# Mutations in a minibinder against a SnoaL-like domain protein

The target was a SnoaL-like domain protein from Phaeobacter.

Target sequence: MRMASTDAEKFSTRGREFTIFDGSPRDNSNTWAKRPDVEFMELCLTMTKRDLVQRWFSEVWENRDMSTFAEMLAPSLENTELLDGLTNPCKDYPVLIEVVHKLAGELRVQILHYMEDGDWTSTRYLLTSDGPDGITPVHAEGIMMIRFEGDKIAELTSRFDAFAFFEQLGQLPADAMPACLAGQALIWD

Starting binder sequence: MSLKEALDELRELISILRASGGGHWRYESEESSSSSTAEERAIRRRIRFLMRMVAAVVFALFSL

Predicted complex (target, then binder):
Amino acid sequence: MRMASTDAEKFSTRGREFTIFDGSPRDNSNTWAKRPDVEFMELCLTMTKRDLVQRWFSEVWENRDMSTFAEMLAPSLENTELLDGLTNPCKDYPVLIEVVHKLAGELRVQILHYMEDGDWTSTRYLLTSDGPDGITPVHAEGIMMIRFEGDKIAELTSRFDAFAFFEQLGQLPADAMPACLAGQALIWD
Amino acid sequence: MSLKEALDELRELISILRASGGGHWRYESEESSSSSTAEERAIRRRIRFLMRMVAAVVFALFSL
Repeated sequence: MRMASTDAEKFSTRGREFTIFDGSPRDNSNTWAKRPDVEFMELCLTMTKRDLVQRWFSEVWENRDMSTFAEMLAPSLENTELLDGLTNPCKDYPVLIEVVHKLAGELRVQILHYMEDGDWTSTRYLLTSDGPDGITPVHAEGIMMIRFEGDKIAELTSRFDAFAFFEQLGQLPADAMPACLAGQALIWD
Repeated sequence: MSLKEALDELRELISILRASGGGHWRYESEESSSSSTAEERAIRRRIRFLMRMVAAVVFALFSL
């Protein structure tokens, strides 16, 4: 009952730009006339883990909102040094996002299947685009695991079907998958 | 070196090789048609280094 936006004992929704008051019963002690607590709780209600995963896809990947990108990272992850300090998430993750958009055009990312286990999430997703020319459809799936600390991303592991992605963009030789299964090797020279 | 800088240089060097007929994929069973000058070998070594670095950065970003 409390989760739907039905007027339950606690509150209603937040990303919807409205304020609710405490739903406490009335008595003569003015408890009901003063509802800053409900309004504060509603504004302080955080997104579910699924909502945070959706926000990662929609705001960070689809909309390329880098302030949201930085906000969603836990400090421990944001400050992580990778490859002995060659890079860090803030340095190169935005470049990866921009490169993918440049190769494929505008992206859409859909959740296909979602699971939680404690602080962990696992999400199977579908990335789609019309291609850089608007007429080269691209669709490739991936799996993303996130460990949350509160509402922040503390670990993020992604396994994206980059082979399908680049094949559909025409960047791999035609039929590379079956050729490789048949034992052929590709050489770059 | 950032990922962007590595990709920018990689694109430029591949363009140089393609102007001389190299810088492409082939199946190992096909004969190679690329010739090799000292300059071309130096460019190919730099490209290989950049490709390995780009791969390492991308794979690291997939396992944060």

All structures and outcomes described here were predicted computationally, and none was measured in an experiment.

## I14->Q/R26->K/L64->R

Binder I14 lay against target W188, and binder R26 formed a salt bridge with target D189. The binder's terminal L64 sat among target L77, L82, P89, Y93 and L156. I14->Q/R26->K/L64->R appeared to impair predicted binding severely relative to the starting design. Q14 only grazed W188, K26 lacked the salt bridge, and R64 retained only L82. A charged side chain probably suited that hydrophobic pocket poorly, although no mutation was isolated.

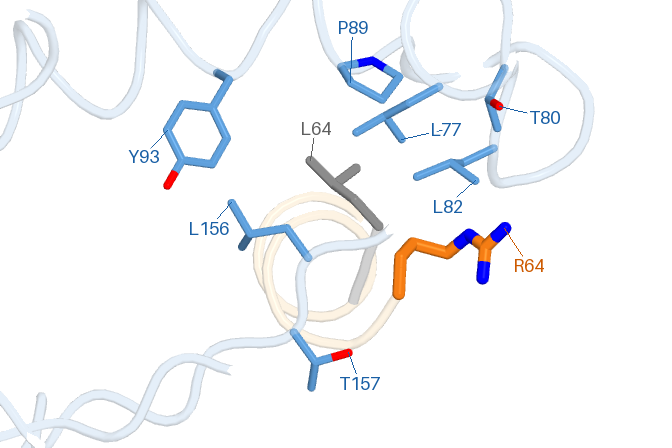
L64->R (old side chain gray, new orange) with target residues in blue, including L77, L82, Y93 and L156. These views use one predicted model apiece and draw its polar contacts as dashes; the description keeps to bonds found in a majority of the models.

## M51->I/V57->T/L61->H

In the binder's second helix, M51 contacted target W188, V57 met target L83 and D92, and L61 touched target D92, Y93 and L96. Predicted binding strength for this variant was far lower than for the starting design. I51 made no stable contact, T57 exchanged L83 for target T87, and H61 left Y93 and L96 to hydrogen-bond with the backbone of target P89. The combined loss of hydrophobic contact was a plausible cause.

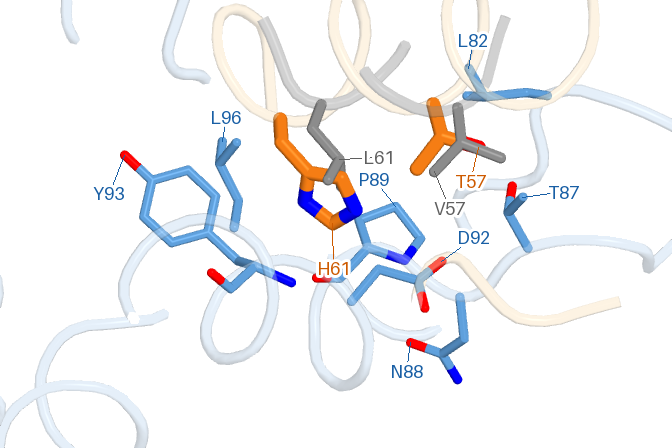
L61->H and V57->T with target T87, P89, D92, Y93 and L96.

## M53->R

Binder M53, also in the second helix, rested against target L86. The predicted effect of M53->R on binding was neutral, and the starting design was kept. R53 still touched L86, suggesting that arginine's aliphatic stem could stand in for methionine.

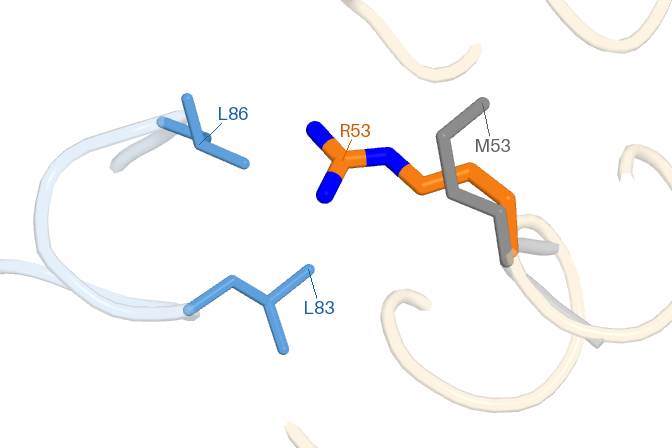
M53->R with target L83 and L86.

## R26->Q

R26, in the binder's strand, paired with the backbone of target I187 and formed the salt bridge to target D189. When R26->Q was introduced, the modelled complex was weaker. Q26 preserved the pairing but lost the salt bridge, and binder L17 and I47 lost contact with target W188. A positive charge reaching D189 probably helped secure this end of the target.

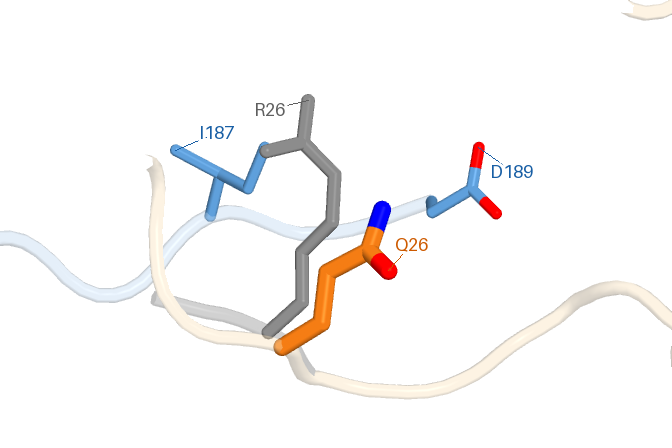
R26->Q with target I187 and D189.

## E28->Y

Binder E28, just past the strand, made a backbone hydrogen bond with target A185 and touched both A185 and I187. E28->Y appeared to impair predicted binding. Y28 kept these contacts, but binder I47 lost target W188, and binder A56 and V57 lost target L83. The bulky ring may have shifted how the binder sat.

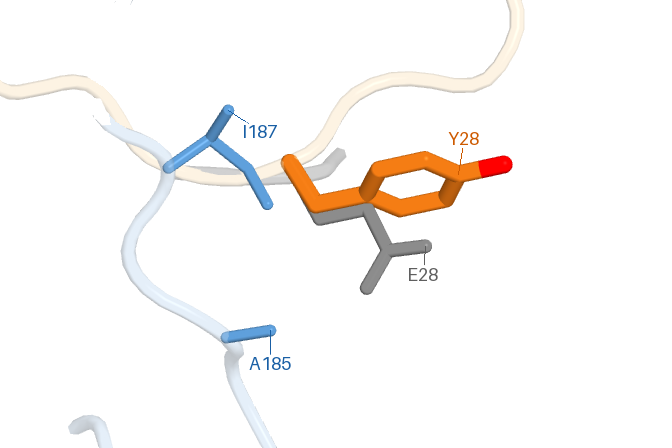
E28->Y with target A185 and I187.

## E28->A

The same binder glutamate, beside target A185 and I187, was shortened to alanine. Predicted binding strength was higher than for the starting design, and this variant became the best design so far. A28 kept the local contacts, while binder W25 gained contact with target L172 and a hydrogen bond to the backbone of target Q171. A small side chain may have let the strand settle better than glutamate or tyrosine did.

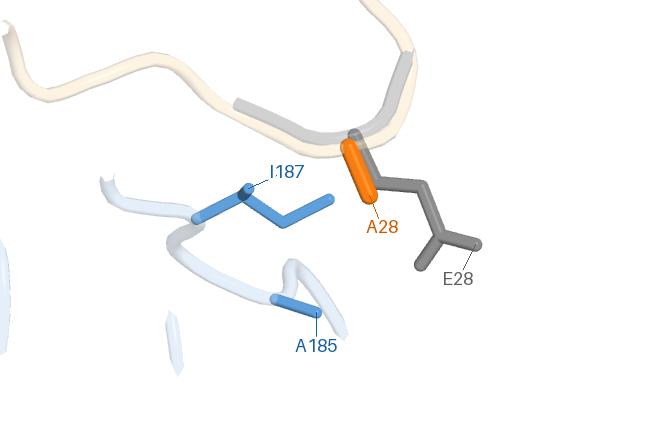
E28->A with target A185 and I187.

## G22->H/R26->S/S29->F

Binder G22 and S29 flanked the strand, lightly touching target D189 and Q184 respectively, while R26 engaged target I187 and D189. The predicted effect was strongly unfavorable for binding compared with the best design so far. The binder could not be placed reliably, so no contacts explained the result. Removal of the salt bridge may have contributed, as with R26->Q.

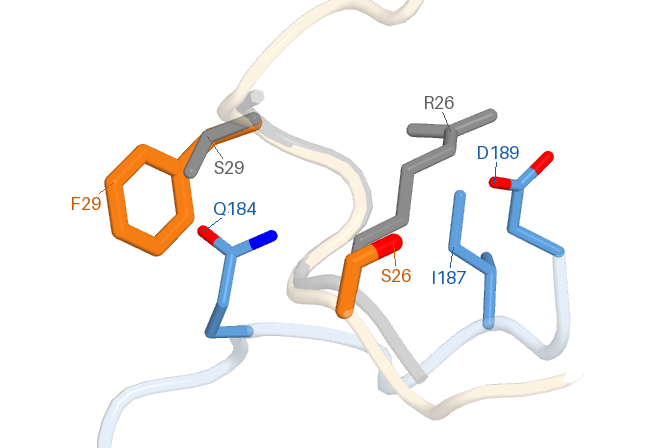
R26->S and S29->F with target Q184, I187 and D189.

## K4->A/M51->Q/L64->G

Binder K4, in the first helix, touched target V95, M51 met target W188, and L64 filled the target's hydrophobic pocket. With these mutations, the modelled complex was weaker. A4 still reached V95, but Q51 scarcely met W188, and G64 kept only its backbone hydrogen bond with target L156. The emptied pocket and reduced cover of W188 were both plausible causes.

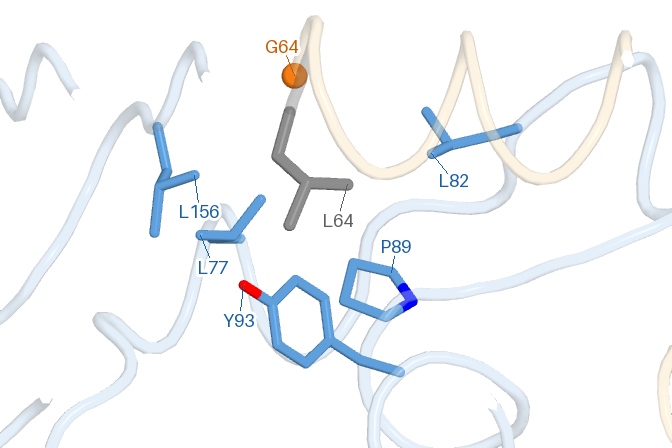
L64->G with target L77, L82, P89, Y93 and L156.

## S29->D/S34->A/F62->M

Binder loop residue S29 grazed target Q184, and S34 had no stable contact. F62, ending the second helix, touched target L96 and hydrogen-bonded through its backbone to target S158 and R159. S29->D/S34->A/F62->M appeared to improve predicted binding and was carried forward with E28->A. M62 kept the hydrogen bonds and contacted target Y93 instead of L96, while D29 and A34 gained no contacts. Flexible methionine may have fitted better, but no single mutation could be credited.

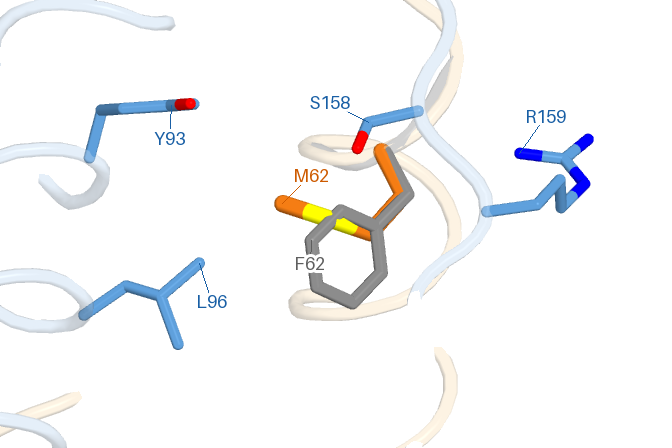
F62->M with target Y93, L96, S158 and R159.

## V57->K

Binder V57 now lay against target T87 and D92. Predicted binding strength for V57->K seemed level with the best design so far, which was retained. K57 formed a salt bridge with D92 and a hydrogen bond to the backbone of target L86. These gains may have only offset the cost of desolvating and ordering lysine.

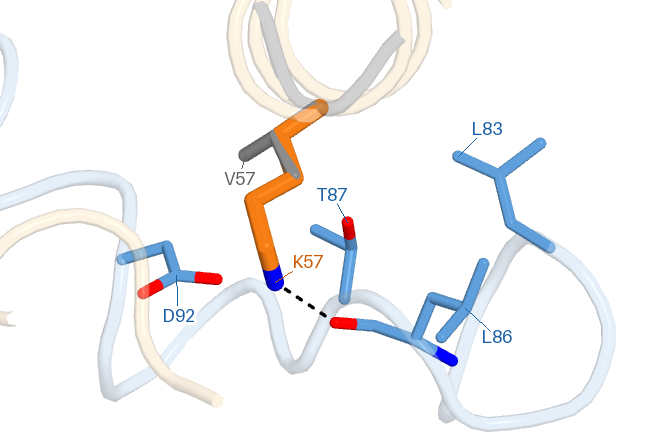
V57->K with target L83, L86, T87 and D92.

## A56->R

Binder A56, in the second helix, made marginal contact with target L83. The predicted effect of A56->R was neutral for binding, and it was not adopted. R56 rested against L83 with no other contact changes, suggesting an interface edge with room for a long side chain.

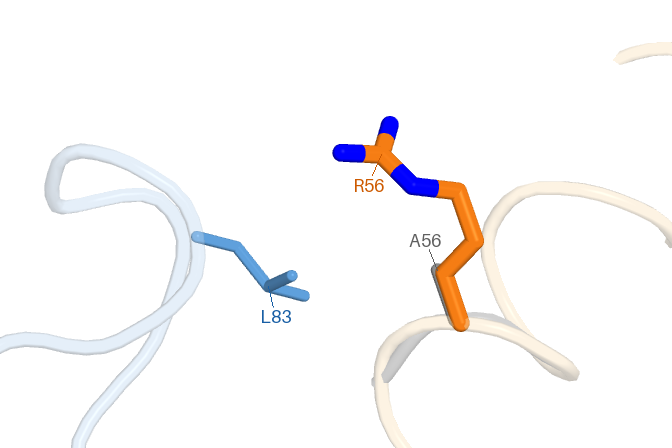
A56->R with target L83.

## Y27->A/D29->N/M62->V

Binder strand residue Y27 contacted target A179, Q184 and L186, D29 brushed Q184, and M62 touched target Y93. When Y27->A/D29->N/M62->V was introduced, the modelled complex was weaker. A27 and N29 made only faint contacts, V62 lost Y93, and binder W25 lost L186. Removing the aromatic ring probably loosened packing along the strand, although its share was not isolated.

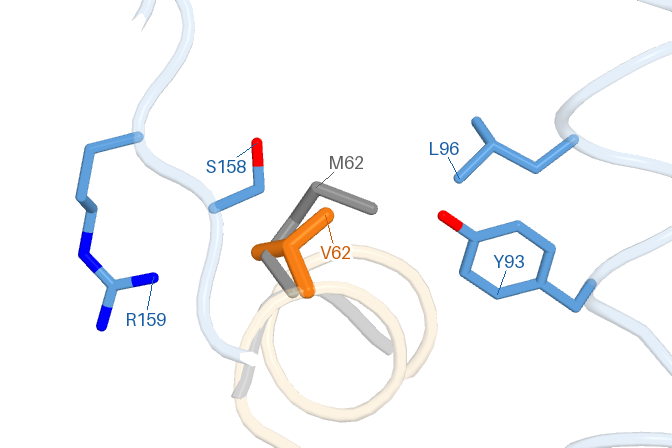
M62->V with target Y93, L96, S158 and R159.

## A6->L/V57->R/M62->F

Binder A6, in the first helix, had no stable contact, V57 met target T87 and D92, and M62 met target Y93. The mutations appeared to leave predicted binding about the same and were not kept. L6 stayed unengaged, R57 formed a salt bridge with D92, and F62 lost Y93 but kept its backbone hydrogen bonds. Either methionine mattered little here or the other changes compensated.

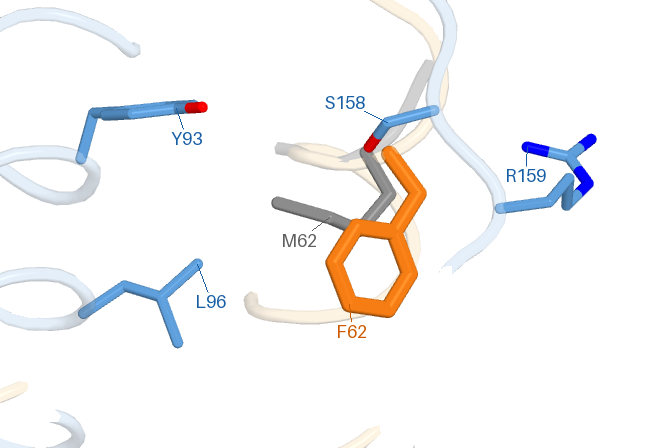
M62->F with target Y93, L96, S158 and R159.

## L17->Q/Y27->F/S32->N

Binder L17, in the first helix, lay against target W188, Y27 contacted target A179, Q184 and L186, and loop residue S32 grazed target D189. Predicted binding strength was far lower than for the best design so far. F27 kept the ring's contacts, Q17 hydrogen-bonded to W188 and the D189 backbone, and N32 also bonded to D189. However, binder I47 lost W188, and binder R44 lost its hydrogen bond to the D189 backbone. The new polar contacts probably compensated poorly for hydrophobic packing around W188, although a role for the missing tyrosine hydroxyl was not excluded.

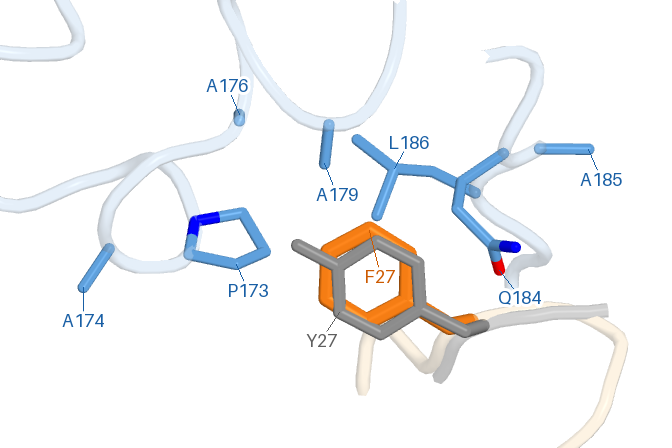
Y27->F with target A179, Q184 and L186.

## F59->A

Binder F59, in the second helix, only just reached target R159. The predicted effect of F59->A on binding was neutral, and it was not carried forward. A59 made no stable contact, and binder V57 lost target T87. The ring seemingly contributed little.

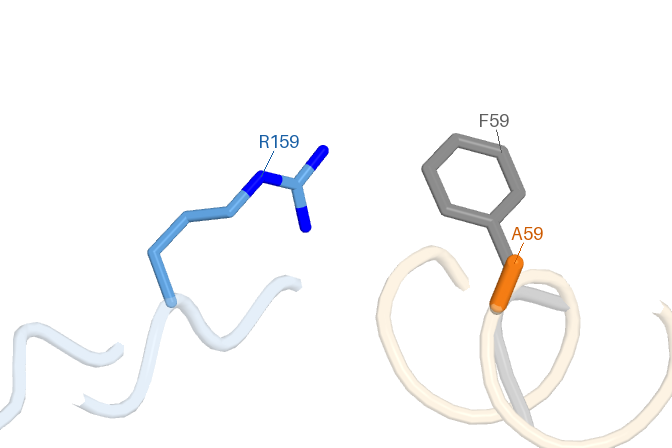
F59->A with target R159.

## The E28->A/S29->D/S34->A/F62->M design

The best design overall carried E28->A/S29->D/S34->A/F62->M. It was predicted to bind far better than the starting design, with a confidently modelled interface.

Final binder sequence: MSLKEALDELRELISILRASGGGHWRYADEESSASSTAEERAIRRRIRFLMRMVAAVVFALMSL

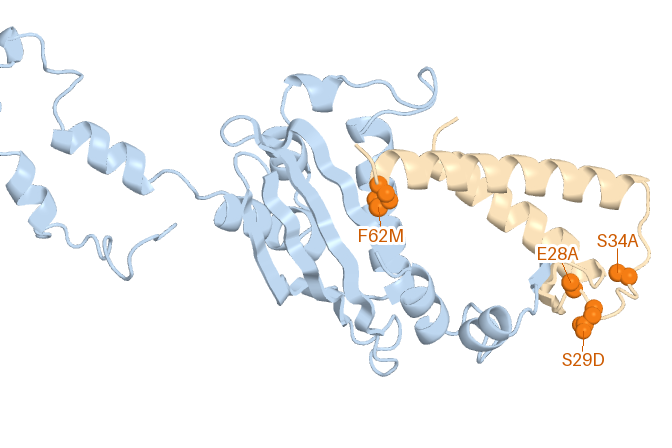
The final complex, with the target pale blue, the binder pale orange and the mutated side chains as orange spheres.

## What the predictions favored

The predictions favored a binder strand paired with the backbone of target A185, I187 and D189. It carried aromatic W25 and Y27, arginine at position 26 for the salt bridge to D189, and a small alanine just beyond it at 28. Hydrophobic binder I14, L17, I47 and M51 surrounded target W188. At a second patch, binder L61 and L64 supplied nonpolar contact around target Y93, while binder position 62 provided backbone hydrogen bonds and accommodated methionine or phenylalanine.

Binder positions 53, 56 and 57 tolerated positive charge without gain, and 59 tolerated alanine. The predictions disfavored replacing binder R26 or placing a bulky ring at 28. On the evidence of combined mutations only, they also disfavored polar residues around target W188, removal of the ring at binder position 27, and loss of the leucines at 61 and 64.